User: How can a nanobody grip a site where greasy tryptophan and leucine side chains sit among charged residues and loop backbone that need polar partners? The target is SsgA, a sporulation and cell division protein from Streptomyces.

Target sequence: MARLTVDDGEVVVRLSGPEMLLAHRRRVRVPLAQVRSASVEPDWWRVLRGEPHHGHWLPDRFCVGAWEYPGGRDFVAVHEHGPVVLVDLARSAPFARLAVSDDDAEAAVQAIRRTL

Starting nanobody: EVQLVESGGGLVQPGGSLRLSCAASGFTFVFYNMYWVRQAPGKGLEWVSEIVKMASITKYPQSVRGRFTISRDNAKNTLYLQMNSLRPEDTAVYYCAKPPSPVANSPDDLDDLVRGQGTLVTVSS

Predicted complex (target, then binder):
Amino acid sequence: MARLTVDDGEVVVRLSGPEMLLAHRRRVRVPLAQVRSASVEPDWWRVLRGEPHHGHWLPDRFCVGAWEYPGGRDFVAVHEHGPVVLVDLARSAPFARLAVSDDDAEAAVQAIRRTL
Amino acid sequence: EVQLVESGGGLVQPGGSLRLSCAASGFTFVFYNMYWVRQAPGKGLEWVSEIVKMASITKYPQSVRGRFTISRDNAKNTLYLQMNSLRPEDTAVYYCAKPPSPVANSPDDLDDLVRGQGTLVTVSS
């Protein structure tokens, strides 16, 4: 199931049931106008920057929520195994980057890149 | 205040084993890659091992691969190095180290790492 899609001029991230409960939201939406780039990271552990700010995590399992660091914060919804879609965002966006585990990551990245 | 306190060093014969420990405080341990580095007498710092944050991924240079094992206990904020089949060339001060920030990846220069005081390992007949 694709977790990150492009719908009606937006990048839409759909959270799993457990992620929705932990993050207190069903989806994250960002206008395509705010997207600067997209890429695939095959190794989920490489995507974590900073520390959680009200985020939830279990080592070797998953991370969900906001991760804050000097200079910004990322929205993270990642789990062990499988690729991660990285979406870099404009300074006007509420997050500097989205990092989302998605089994169809390459397709998601290509869908975004076609609209940049 | 960041503190890294190494222990477990000592004198051991070639072929012997030692287990080093590092007690960490002043930062959120689980969110940092952690390292062991060593300095032999009269030499510069040498990278010995890395354990990646949030994942059970470990890395070693060829000189110690198969003999040394890095591990961490995030609940106890403790880093470990199990050293087996020790050789005289492993004689060094061993340091527990962390990157200077939580966004830092592998350091370009080992001197950029934040280190403890070290623990001496002497491998001699």

Model: It has to cover nonpolar surface while replacing the hydrogen bonds that displaced water would make. All structures and outcomes here are computed predictions, with no measurement behind them. Numbering is sequential along each chain, not by an antibody scheme. Each step mutates the incumbent, the best binder so far, and is compared with it.

User: What does K53I do?

Model: K53I underperforms the starting design in silico. In CDR2, Lys53 lies against target Leu48 and hydrogen-bonds to its backbone. An isoleucine side chain cannot donate that bond, a plausible cost, although the mutant has no reliable pose to inspect.

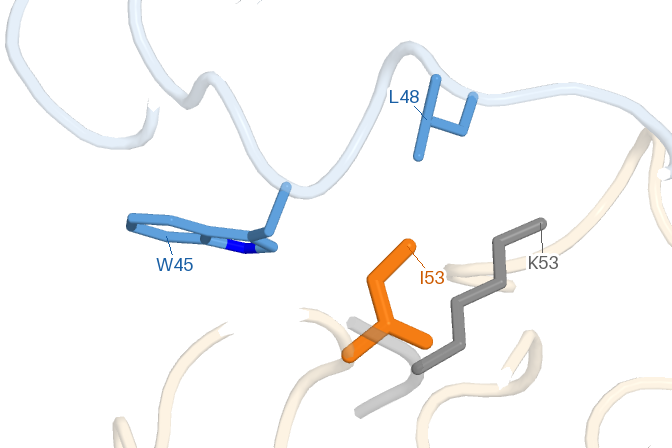
K53I beside target Trp45 and Leu48, with the old side chain gray, the new one orange and target residues blue. Here and below, any dashes link polar atoms that lie close in one sampled model; the description keeps to bonds found in a majority of the models.

User: And A55Y/P102D?

Model: This pair also underperforms. Binder Ala55 rests on target Trp45, and CDR3's Pro102 on target Gly50. Added bulk or charge may fit poorly there, but the mutant's placement is uncertain and neither mutation can be singled out.

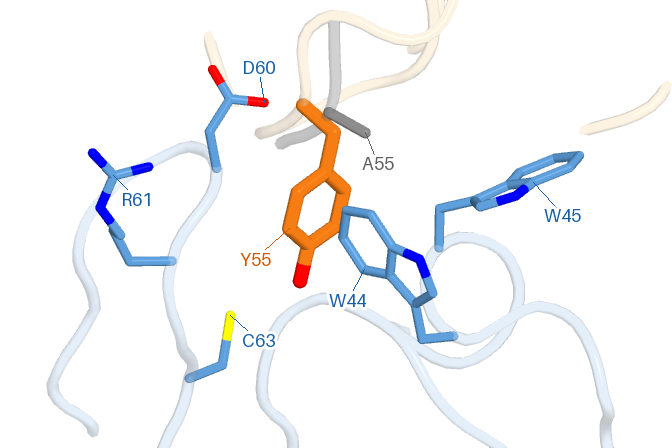
A55Y with target Trp44, Trp45 and Asp60.

User: What about T28N/V52I?

Model: T28N/V52I outperforms the start in silico and becomes the incumbent. In CDR1, Asn28 keeps threonine's hydrogen bond to target Glu51 and adds packing against it. In CDR2, Ile52 meets target Trp45 as valine does, and its extra carbon may cover the ring better. Either mutation could supply the gain.

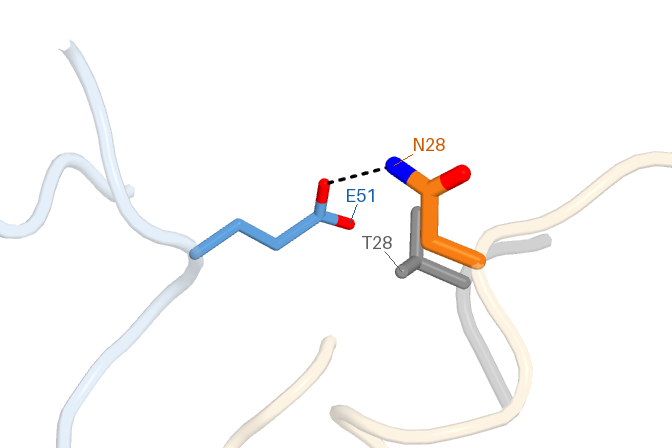
T28N beside target Glu51.

User: How does F29L/D108G fare?

Model: It outperforms the incumbent, and both mutations carry forward. Neither position, in CDR1 and CDR3 respectively, holds a lasting target contact before or after. Elsewhere, binder Asn105 gains a hydrogen bond to the backbone of target Arg46, while binder Asn28 loses its bond and packing with target Glu51. The loops may settle differently, but direct contacts do not explain the result.

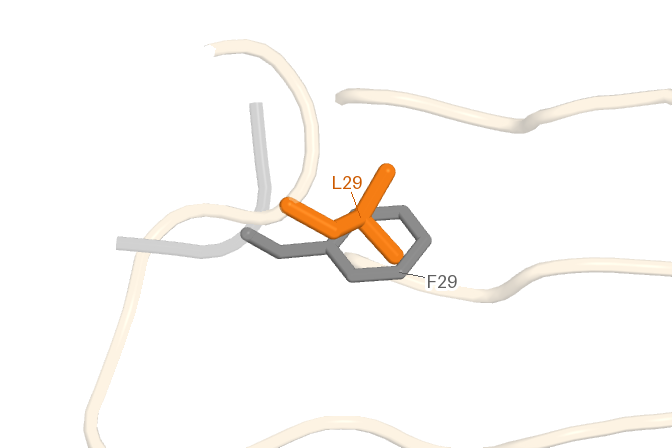
F29L, with no target residue near enough to draw.

User: What happens with M54R/I57L?

Model: M54R/I57L underperforms by a wide margin. Binder Met54 nestles among target Trp44, Leu48, Trp57, Pro59 and Cys63 and shares a backbone hydrogen bond with target Asp60, while binder Ile57 leans on target Trp45. No dependable pose emerges for the mutant. Putting arginine's charge into that nonpolar cluster is a likely penalty, though leucine's different branching may also matter.

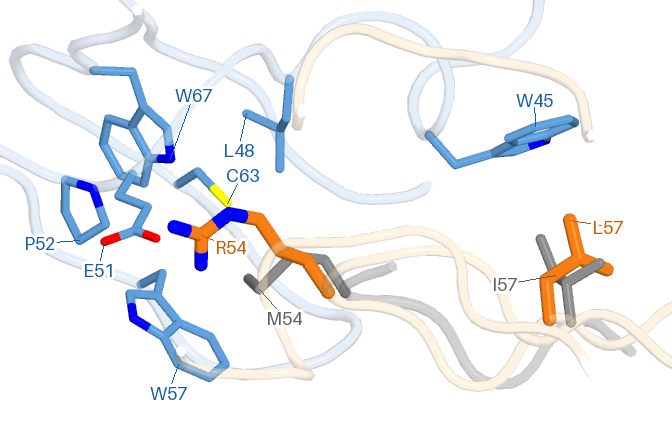
M54R/I57L among target residues including Trp45, Leu48, Trp57 and Cys63.

User: And V30Y/S56T?

Model: In silico, it underperforms heavily. Binder Val30 touches target Pro59, whereas Tyr30 meets target Trp57. Binder Thr56 keeps serine's hydrogen bonds to target Asp60 and adds packing. However, binder Met54 trades target Pro59 for Trp67 and loses its backbone bond, and binder Tyr32 loses its bond to target Glu51. The larger side chains may be unsettling their neighbors.

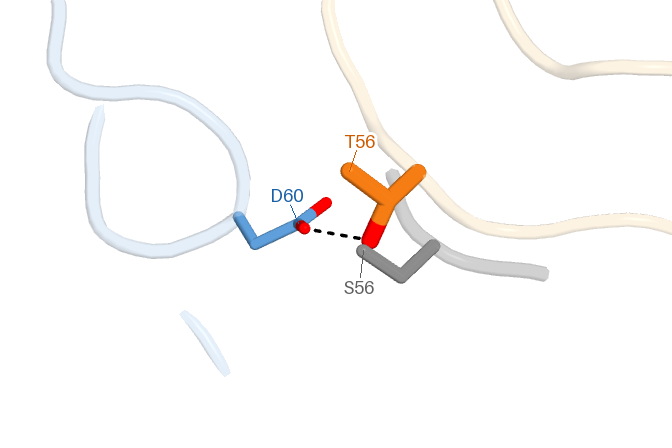
S56T beside target Asp60.

User: What does V103G do?

Model: V103G outperforms the incumbent and replaces it. In CDR3, Val103 presses against target Arg49 and Tyr69, while glycine only grazes target Leu48 and Arg49. Binder Pro102 also loses packing with target Gly50 and Pro70, as does binder Ala55 with target Trp44. The gain belongs to this mutation, yet lost contacts do not account for it. Perhaps glycine lets the loop adopt a less strained shape.

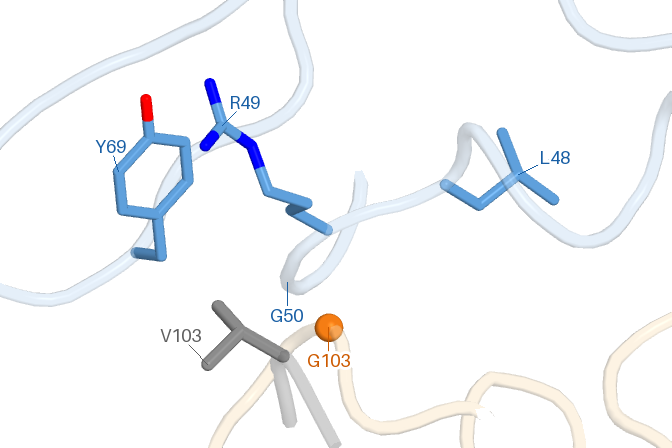
V103G with target Leu48, Arg49, Gly50 and Tyr69.

User: How about Y32E/S56H?

Model: That combination underperforms in silico. Binder Tyr32 both hydrogen-bonds to and lies against target Glu51. Its replacement makes no stable contact, possibly because the carboxylates repel. Binder His56 preserves the bonds to target Asp60 and adds packing, which points suspicion toward Y32E without isolating it.

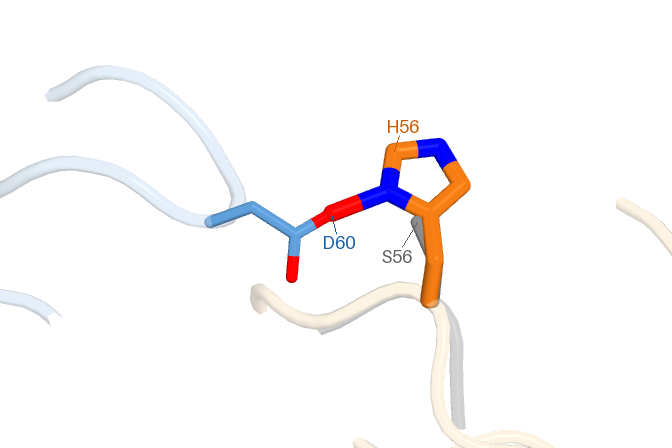
S56H beside target Asp60.

User: What comes of F31S/N105D?

Model: F31S/N105D underperforms severely. Binder Phe31 spans target Glu51, Pro52 and Trp57, of which serine reaches only Glu51. Binder Asn105 packs against target Arg46 and bonds to its backbone, while aspartate loses both interactions. Removing an aromatic face and removing an amide donor could each hurt, and a nearby arginine evidently does not guarantee a salt bridge.

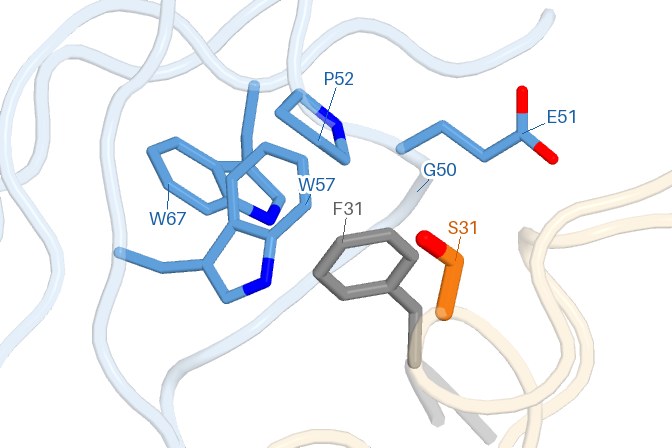
F31S with target residues including Glu51, Pro52 and Trp57.

User: And F27E/V30Y?

Model: The pair greatly underperforms the incumbent. In CDR1, Phe27 only brushes target Glu51, and Val30 now just skims target Trp57 and Pro59. Such light contacts explain little, and the mutant cannot be placed with confidence. Tyr30 again accompanies a large drop, suggesting limited room, but it has a companion mutation each time.

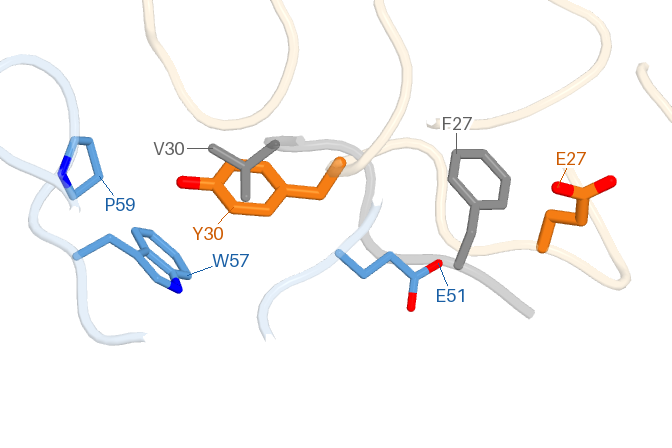
F27E/V30Y with target Glu51, Trp57 and Pro59.

User: What about I52W/G103D?

Model: It underperforms sharply in silico. Binder Trp52 loses isoleucine's contact with target Trp45, and binder Asp103 finds no lasting partner. The pose shifts, separating binder Met54 from target Trp44 and binder Pro102 from target Tyr69, and breaking binder Asn105's bond to target Arg46. Tryptophan may be too large, or aspartate may disfavor the loop shape that glycine allows.

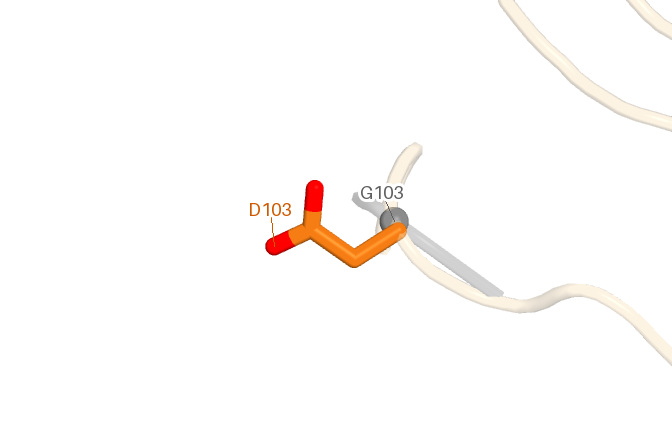
G103D, with the old binder laid onto the new pose and no target residue near enough to draw.

User: How does F31M/K53R compare?

Model: F31M/K53R underperforms the incumbent. Binder Met31 retains target Pro52 and Trp57 but lets go of Glu51. Binder Arg53 bonds to the backbones of target Leu48 and Gly50, yet gives up lysine's packing on Leu48. Among other changes, binder Tyr32 loses its hold on target Glu51. The added hydrogen bond seems insufficient to offset these losses.

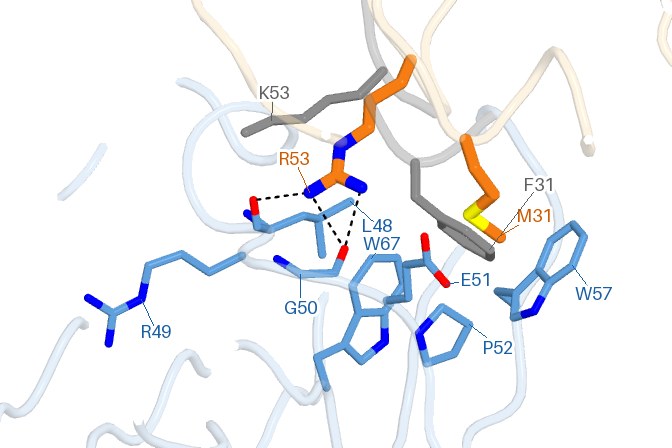
F31M/K53R with target residues including Leu48, Gly50, Glu51, Pro52 and Trp57.

User: And Y32K/K53I?

Model: Here the design underperforms by a large margin. Binder Ile53 still touches target Leu48 but lacks the backbone bond, consistent with the result for K53I alone. Binder Lys32 scarcely reaches target Glu51 despite their opposite charges. Since designs with either charge at position 32 fall behind, tyrosine's shape and hydroxyl may matter more than charge.

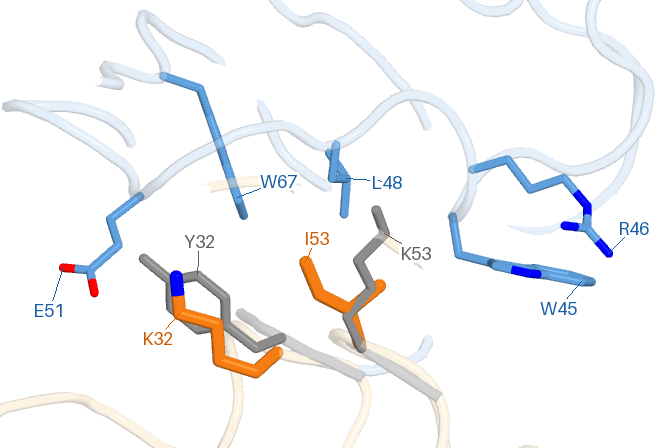
Y32K/K53I with target residues including Leu48 and Glu51.

User: What does I52S/A55G do?

Model: I52S/A55G underperforms markedly in silico and yields no trustworthy pose. In the incumbent, Ile52 covers target Trp45, and Ala55 lightly touches target Asp60. Serine would offer the ring less nonpolar surface, and glycine could loosen CDR2.

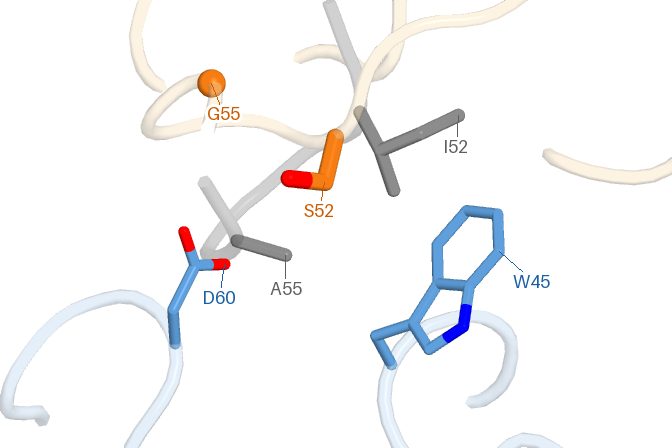
I52S/A55G with target Trp45 and Asp60.

User: What about N28K/A55S?

Model: It performs about level with the incumbent, which stays. Binder Asn28 by now bonds to target Glu51 through its own backbone, whereas Lys28 makes only glancing contact. Binder Ser55 grazes target Asp60 as alanine does, and binder Lys53 gains packing on target Trp45. Both positions appear to tolerate these mutations, unless their effects cancel.

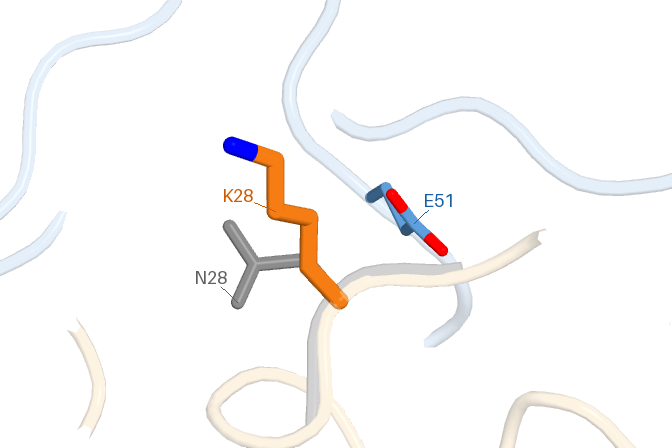
N28K beside target Glu51.

User: Which design is best overall?

Model: The one carrying T28N/F29L/V52I/V103G/D108G. It far outperforms the start in silico, and its interface is predicted with confidence.

Final nanobody: EVQLVESGGGLVQPGGSLRLSCAASGFNLVFYNMYWVRQAPGKGLEWVSEIIKMASITKYPQSVRGRFTISRDNAKNTLYLQMNSLRPEDTAVYYCAKPPSPGANSPGDLDDLVRGQGTLVTVSS

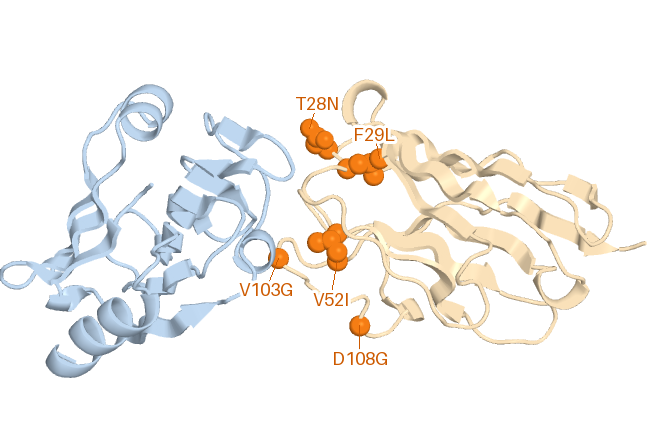
The final complex, with the target pale blue, the binder pale orange and side chains that differ from the start as orange spheres.

User: So what does this target want from a binder?

Model: The predictions favor a nonpolar CDR2 center surrounded by hydrogen bonds. Binder Met54 fits a flexible, uncharged side chain into the cluster around target Trp44, Leu48 and Trp57, while binder Ile52 and Ile57 lay medium-sized aliphatic groups on target Trp45. In CDR1, aromatic rings are favored: Phe31 across target Glu51, Pro52 and Trp57, and Tyr32 with its hydrogen bond to target Glu51.

Polar positions favor donors, with binder Lys53 and Asn105 bonding to the target backbone at Leu48 and Arg46 respectively, and binder Ser56 to target Asp60. In CDR3, glycine is preferred at 103, beside a Pro102 that meets target Tyr69 and shares a backbone bond with target Gly50.

The predictions argue against charge at binder positions 32 and 54, a very large or small polar residue at 52, tyrosine at 30, and losing the ring at 31 or the donors at 53 and 105. Only the preferences for lysine over isoleucine at 53 and glycine over valine at 103 rest on single mutations; the others are inferred from pairs.